# Designing an antibody against an Arm DNA-binding domain-containing protein

The target, an Arm DNA-binding domain-containing protein from Phocaeicola sartorii: MATVNFYLDTRRAKANNKYPIKLRIQHESKLLLSTGFDSTIEAWDGSCYNKKEPNYKYKNAALRNIFVAVEN

The starting antibody Fv, with each chain numbered sequentially: VH: QVQLQQSGAELVRPGTSVKVSCKASGYTFTDYSMQWIKQRPGQGLEWIGVIYTSNGDTDYNANFKGKATLTADKSSSIVYMQLSSLTSDDSAVYFCARRSVETGNALAYWGQGTTLTVSS VL: DVVMTQTPLSLPVSLGDQASISCSSSQSLDGFEAPGKLHWYLQKPGQSPKLLIYKVSDRASGVPDRFSGSGSGTYFTLKISRVEAEDLGVYFCSQSRNNRYTFGGGTKLEIK

Modelled complex:
Amino acid sequence: MATVNFYLDTRRAKANNKYPIKLRIQHESKLLLSTGFDSTIEAWDGSCYNKKEPNYKYKNAALRNIFVAVEN
Amino acid sequence: QVQLQQSGAELVRPGTSVKVSCKASGYTFTDYSMQWIKQRPGQGLEWIGVIYTSNGDTDYNANFKGKATLTADKSSSIVYMQLSSLTSDDSAVYFCARRSVETGNALAYWGQGTTLTVSS
Amino acid sequence: DVVMTQTPLSLPVSLGDQASISCSSSQSLDGFEAPGKLHWYLQKPGQSPKLLIYKVSDRASGVPDRFSGSGSGTYFTLKISRVEAEDLGVYFCSQSRNNRYTFGGGTKLEIK
Repeated sequence: MATVNFYLDTRRAKANNKYPIKLRIQHESKLLLSTGFDSTIEAWDGSCYNKKEPNYKYKNAALRNIFVAVEN
Repeated sequence: QVQLQQSGAELVRPGTSVKVSCKASGYTFTDYSMQWIKQRPGQGLEWIGVIYTSNGDTDYNANFKGKATLTADKSSSIVYMQLSSLTSDDSAVYFCARRSVETGNALAYWGQGTTLTVSS
Repeated sequence: DVVMTQTPLSLPVSLGDQASISCSSSQSLDGFEAPGKLHWYLQKPGQSPKLLIYKVSDRASGVPDRFSGSGSGTYFTLKISRVEAEDLGVYFCSQSRNNRYTFGGGTKLEIK
């Protein structure tokens, strides 16, 4: 029974107030993966980008593809 | 400690405009958007809109387009809401509110509210 | 926008009763873009709303475990196992997709 979610890693700011988006996989133990995406806090709605992010629909589709691939 | 301090109560006449403020402290102002919510006496909560404080972009509830205007002053960490062409329907308490990263986009922080009374 | 419908509008109780409040949404709040977009607030008289439950079922800091949230899709429930005087007030459900908010009409929890 694994749980999978994206989260914004706010422990270290990157340039331009961007933070990396990580993928957390929780099954008996925790695995954290880099997604290669980043976001400001303002543009991240806790699970995906909001309209503040340029091209947010395309970026959310890319994140969804990562999510589906990890579930398999 | 995050704090949202709103300006005081307003008593105004119909047909005028009013500007309500929300002063933010305890965090980096441009990292978080600010929400505004209306509550008529004895009524529920109605979302007015959001301002993205990094650049001033806004998104409004259609019911408030043309009624409410949100602006932000980065240097003072204040968000303003201007309400125009006031009528008695605008009499309400108005809240500013902000999310917390830990709670997703649930509104974890609320201002104390500003009561607006529109009376002839 | 997603319409939130909340029932009942008024819920009279005796102290110690179990209470249940329902909230439905006009669109599913499941799926990748929507997970964790259903929240509950309590507003006591003369106060600002206070976050009670976020992401369907997670209790905010300081919220006692007699409060529980559940649900998925378009139907969600807030339950209070034993009502205390401090629980009285108006409860609102809310959705928050795309950093836009809509609220249920509220449920007033009050003494019989």

All structures and binding changes described here come from computation, not experiment.

## The heavy-chain loops and light position 32

What happens when round 1 makes heavy Y32I, heavy S54D and light F32G? Computed binding goes down, so the starting design remains the parent, the best so far. No reliable pose emerges. Glycine removes a ring that rests against target Phe6, Cys48, Leu63, Arg64 and Phe67, while aspartate puts negative charge where serine hydrogen-bonds to target Glu42. Either could hurt, as could replacing the tyrosine beside target Ile41.

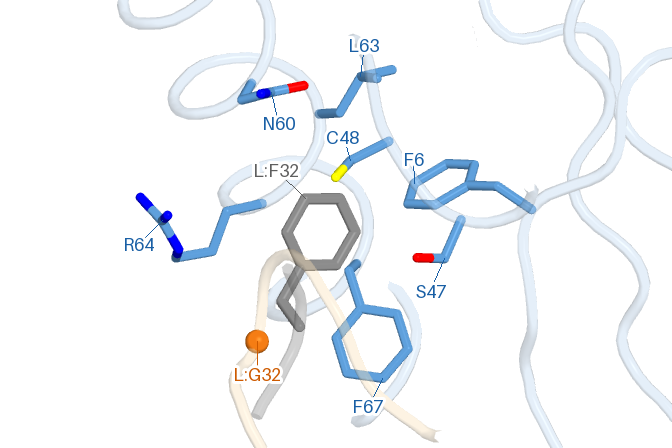
Light F32G, laid onto the parent's pose near target Phe6, Leu63 and Phe67, with the old side chain gray, the new orange and the target blue. In every panel, a dashed line is a polar contact in that particular model; the text goes by what most predictions agree on, which may be fewer bonds.

How do heavy T30F, heavy Y52T and light F32Y fare in round 2? The variant is expected to be a much weaker binder, and its placement is uncertain. Heavy Thr30 only grazes target Glu42, so likelier causes are losing the heavy Tyr52 ring against target Glu42 and Lys52, or bringing a hydroxyl to light Phe32's largely hydrophobic site.

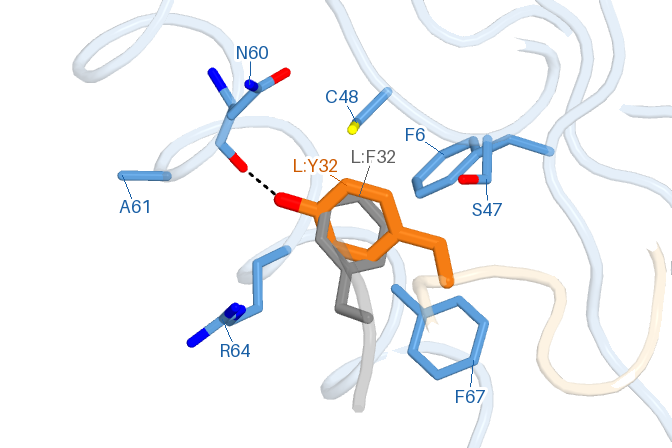
Light F32Y among target Phe6, Cys48, Arg64 and Phe67.

What do heavy Y52E and S54F do in round 3? They lower computed binding, again without a dependable pose. Both original CDR-H2 residues contact target Glu42. Glutamate may repel it, and phenylalanine cannot supply serine's side-chain hydrogen bond.

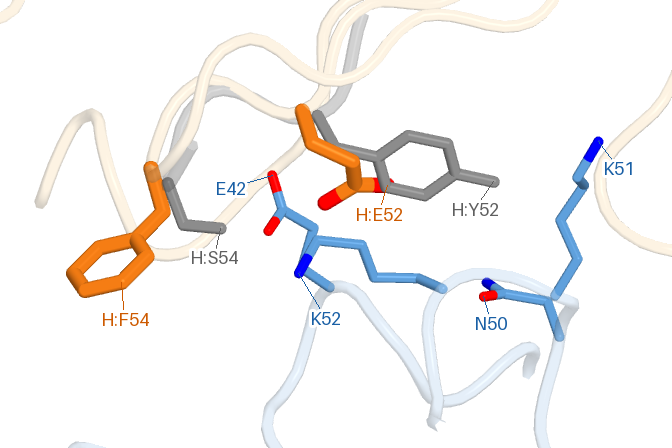
Heavy Y52E and S54F, laid onto the parent's pose near target Glu42 and Lys52.

Round 4 stays within CDR-H1: what follows from heavy D31E and Y32F? Computed binding goes up, making this the new parent. Heavy Asp31 lay against target Ile41 and shared a backbone hydrogen bond with Glu42. The longer glutamate still touches Ile41 and now hydrogen-bonds to target Tyr19, while heavy Phe32 keeps tyrosine's contact with Ile41. Extra reach may help, though neither mutation is tested alone.

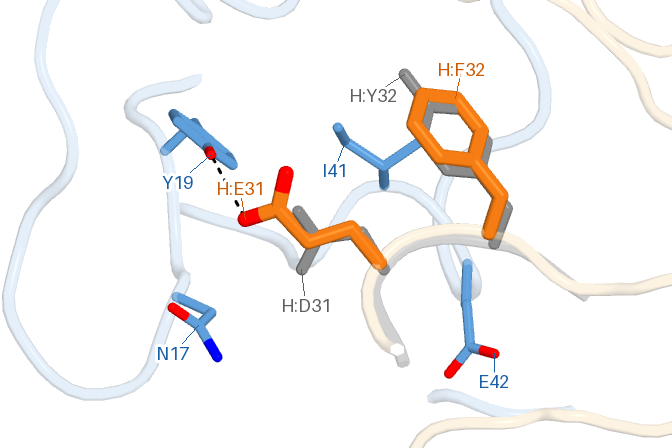
Heavy D31E and Y32F beside target Asn17, Tyr19, Ile41 and Glu42.

Does removing a hydroxyl with heavy Y52F matter in round 5? Computed binding is essentially unchanged, and the parent stays. The ring still meets target Glu42 and Lys52 and adds Asn50, although heavy Asp57 loses its salt bridge to Lys52. The hydroxyl appears dispensable.

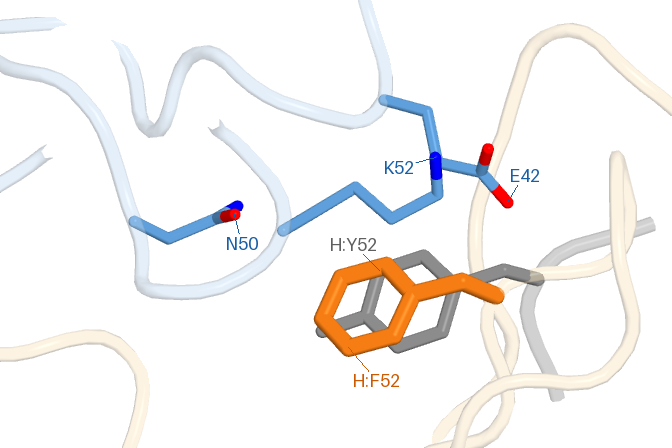
Heavy Y52F with target Glu42, Asn50 and Lys52.

## CDR-H3, the light-chain loops and heavy positions 30 to 52

Where do heavy S33T, heavy G104N and light P35F lead in round 6? They raise computed binding, and all three carry forward. Heavy Thr33 leans on target Glu42 in place of serine's backbone hydrogen bond. Heavy Asn104 settles against target Gly46, which glycine only brushed, and light Phe35 reaches target Asn5, where proline had no stable contact. Broader coverage may outweigh the loss of several CDR-H2 polar contacts, but no single mutation can claim the gain.

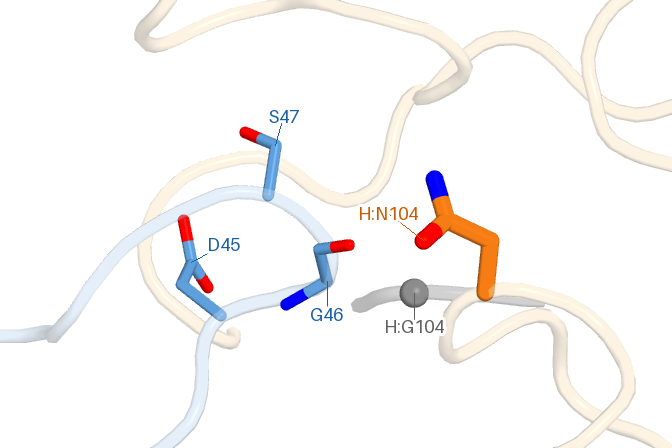
Heavy G104N beside target Asp45, Gly46 and Ser47.

What about light S96N in round 7? This is expected to be a weaker binder. The CDR-L3 serine scarcely reaches target Asp45, and asparagine makes no lasting contact. So small a difference does not explain the decline.

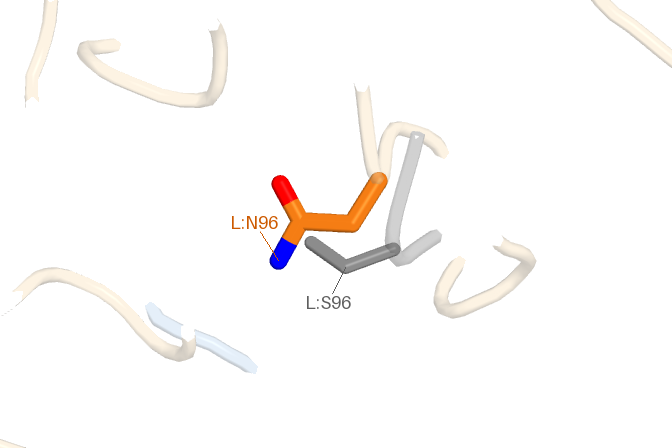
Light S96N, with no target residue near enough to draw.

How does round 8 turn out with heavy E31D and light F32Y? Computed binding falls sharply. The shorter aspartate loses the hydrogen bond to target Tyr19 and only skims Asn17 and Ile41. Tyrosine adds a hydrogen bond to the backbone of target Ser47 but loses contact with Asn60 and Leu63. The extra bond evidently does not offset the combined costs.

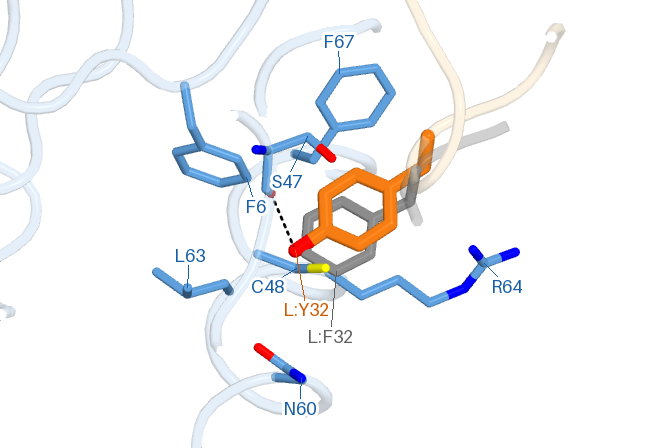
Light F32Y near target Phe6, Ser47, Asn60, Leu63 and Phe67.

What results from heavy T30V, heavy Y52S and light F32Y in round 9? A much weaker binder is predicted, with no trustworthy pose. As in round 2, a small residue replaces the ring against target Glu42 and Lys52 while light position 32 gains a hydroxyl. The repetition casts suspicion on those two mutations without separating them.

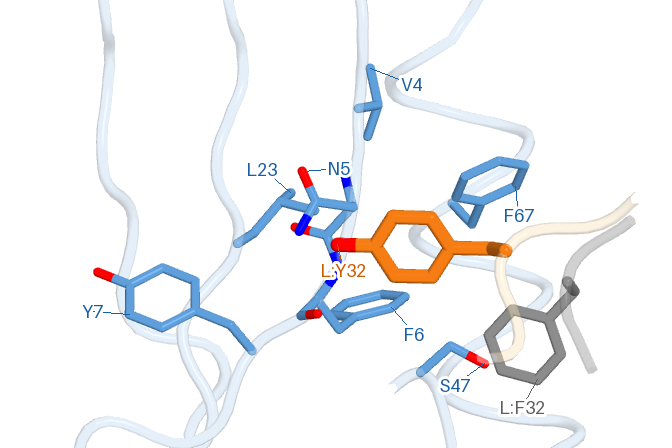
Light F32Y, laid onto the parent's pose near target Val4, Phe6 and Phe67.

What is the effect of light F32L and R97N in round 10? Computed binding drops. Leucine retains target Phe6, Arg64 and the backbone bond to Ser47, but loses Cys48, Asn60, Leu63 and Phe67. Light position 97 hardly meets target Asp45 either way, so incomplete filling of the phenylalanine site is the likelier cause.

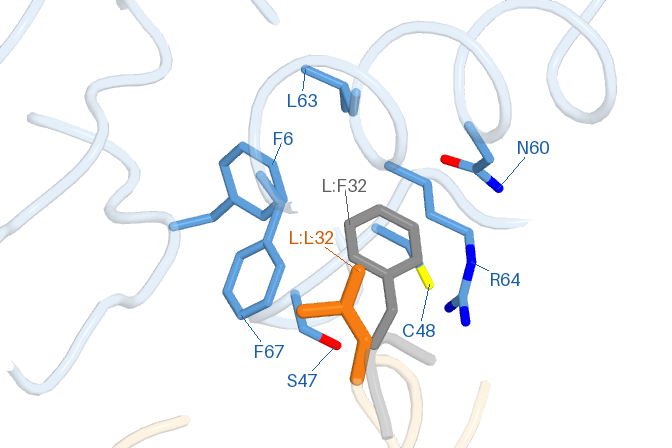
Light F32L among target Phe6, Cys48, Leu63, Arg64 and Phe67.

What if round 11 restores two starting residues with heavy E31D and light F35P? The expected binding is far weaker. Aspartate again misses the hydrogen bond to target Tyr19, and proline touches target Ser47 instead of Asn5. Both rounds containing heavy E31D show large losses, suggesting that length matters there, though each includes another mutation.

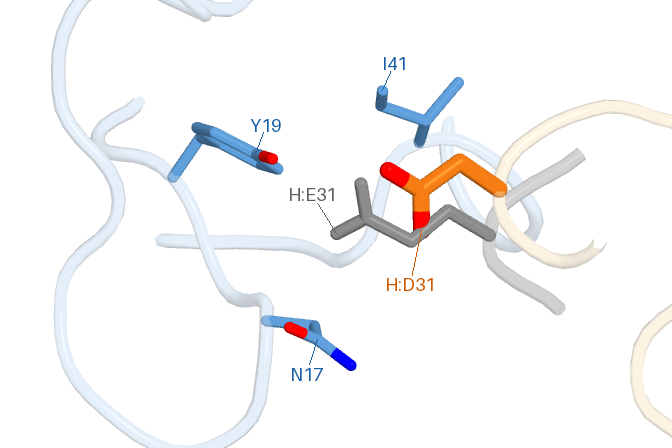
Heavy E31D near target Asn17, Tyr19 and Ile41.

How does CDR-H3 respond to heavy R99M and N105Y in round 12? Computed binding rises, and the pair joins the parent. Arginine hydrogen-bonded to the backbone of target Ile41, Glu42 and Trp44, whereas methionine lies against Ile41. Tyrosine trades asparagine's bond to the Trp44 backbone for one to the Ile41 backbone, and covers Ile41, Trp44, Asp45 and Gly46. Light Asn99 takes over bonding to the Glu42 and Trp44 backbone. Together, the mutations seem to add nonpolar contact while keeping that backbone partnered.

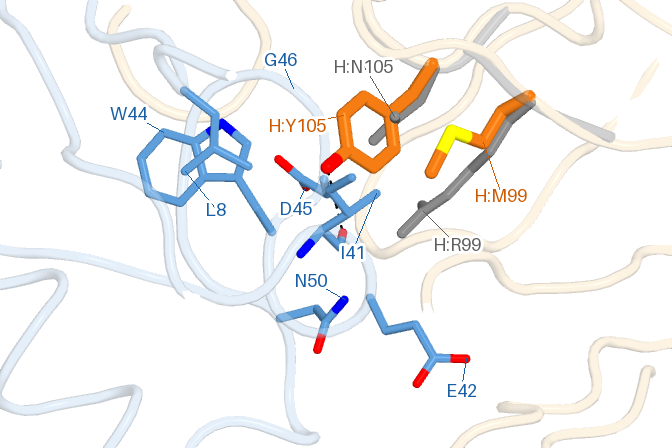
Heavy R99M and N105Y with target Ile41, Glu42, Trp44, Asp45 and Gly46.

## CDR-L1 and heavy positions 31 and 57

Does deleting a methyl group with light A34G change anything in round 13? The variant is expected to be a stronger binder and becomes the parent. Both residues only graze target Ser47, and light Glu33 loses its contact with target Cys48. Contacts do not account for the gain, although glycine may let the loop bend more comfortably.

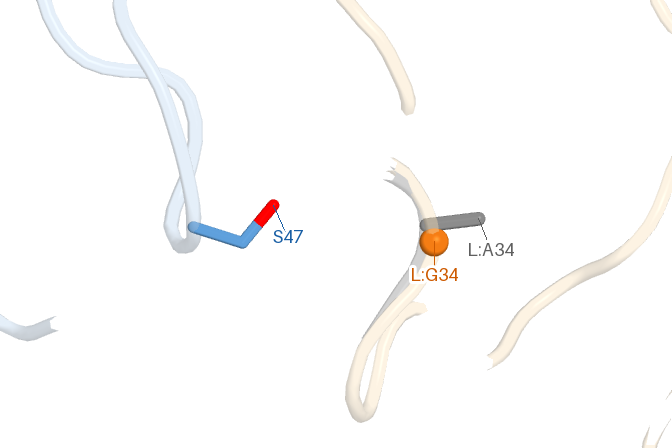
Light A34G beside target Ser47.

What comes of heavy E31S and light E33P in round 14? Computed binding goes down. Serine loses glutamate's contact with target Asn17 and its hydrogen bond to Tyr19. Proline keeps the backbone bond to target Ser47 and touches Cys48, but gives up the salt bridge to Arg64. Either loss could be responsible.

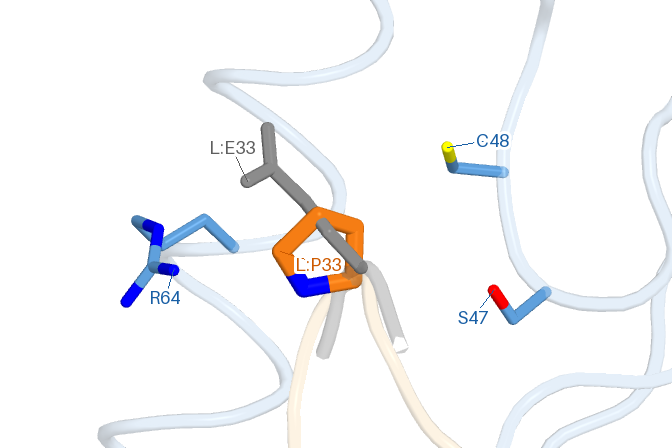
Light E33P with target Ser47, Cys48 and Arg64.

How do heavy E31V, heavy D57Y and light F32W perform in round 15? They bring a steep fall in computed binding. Valine touches target Ile41 instead of Asn17 and Tyr19, and tyrosine forfeits aspartate's salt bridge to target Lys52. Tryptophan keeps all of phenylalanine's contacts, yet neighboring light Glu33 loses its bonds to target Ser47 and Arg64, perhaps displaced by the larger ring. The blame cannot be divided.

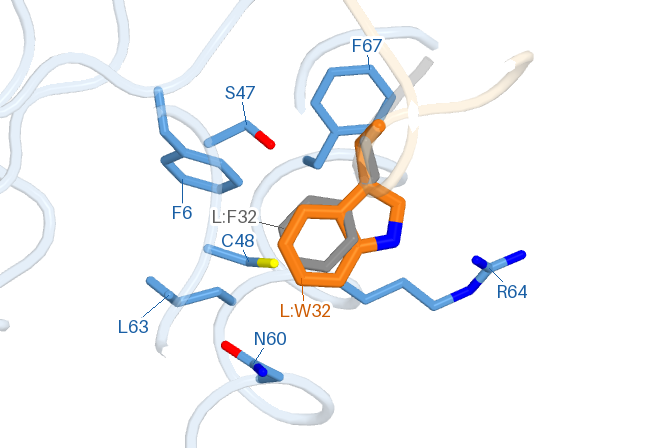
Light F32W among target Phe6, Ser47, Leu63, Arg64 and Phe67.

What does reversing a charge with heavy E31K do in round 16? Computed binding holds about level, so the parent is retained. Like glutamate, lysine touches target Asn17 and hydrogen-bonds to Tyr19, although heavy Thr53 loses a bond to target Glu42. Reach and a polar tip appear to matter more here than the sign of the charge.

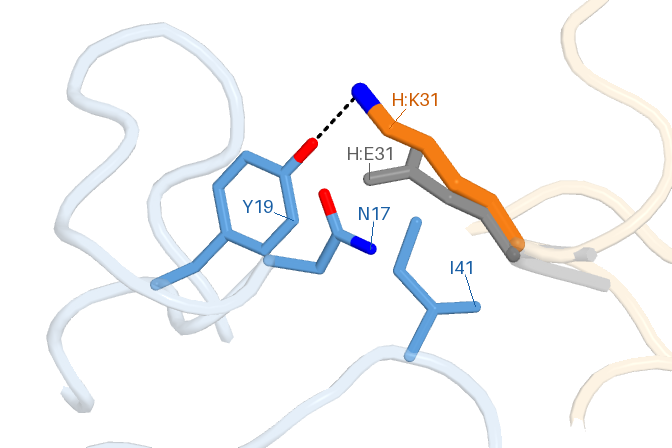
Heavy E31K near target Asn17, Tyr19 and Ile41.

## The whole interface

The best design comes from round 13. It carries heavy D31E, Y32F, S33T, R99M, G104N and N105Y, plus light A34G and P35F. Its interface is confidently modelled, and it is expected to be a much stronger binder than the starting antibody.

Its sequence: VH: QVQLQQSGAELVRPGTSVKVSCKASGYTFTEFTMQWIKQRPGQGLEWIGVIYTSNGDTDYNANFKGKATLTADKSSSIVYMQLSSLTSDDSAVYFCARMSVETNYALAYWGQGTTLTVSS VL: DVVMTQTPLSLPVSLGDQASISCSSSQSLDGFEGFGKLHWYLQKPGQSPKLLIYKVSDRASGVPDRFSGSGSGTYFTLKISRVEAEDLGVYFCSQSRNNRYTFGGGTKLEIK

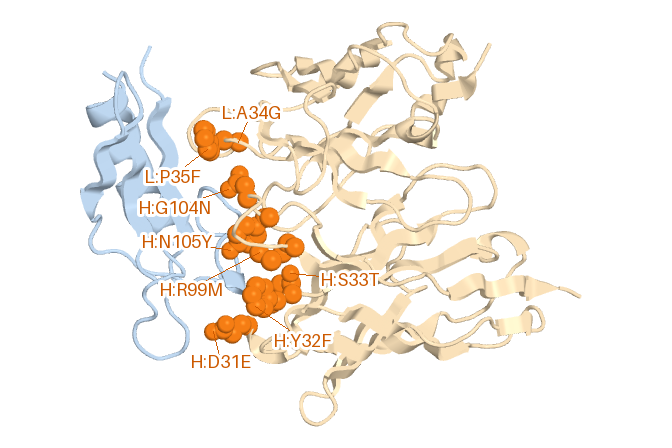
The final complex, with the target pale blue, the antibody pale orange and side chains that differ from the start as orange spheres.

The predictions favor phenylalanine at light 32, filling the site formed by target Phe6, Cys48, Asn60, Leu63, Arg64 and Phe67, with light Glu33 alongside to pair with Arg64. Around target Ile41 and the Trp44 to Gly46 loop, they favor nonpolar and aromatic cover from heavy Phe32, Met99 and Tyr105, with light Asn99 bonding to the backbone. Heavy 31 suits a long polar side chain that reaches target Tyr19. Near target Glu42 and Lys52, the favored arrangement is a ring at heavy 52, small hydroxyl residues at heavy 53 and 54, and aspartate at heavy 57. Glycine is preferred to alanine at light 34.

The predictions argue against replacing light Phe32, shortening heavy 31, removing the ring at heavy 52, putting acidic or bulky residues at heavy 54, and asparagine at light 96. Only the last is tested alone, so the other cautions rest on combined mutations.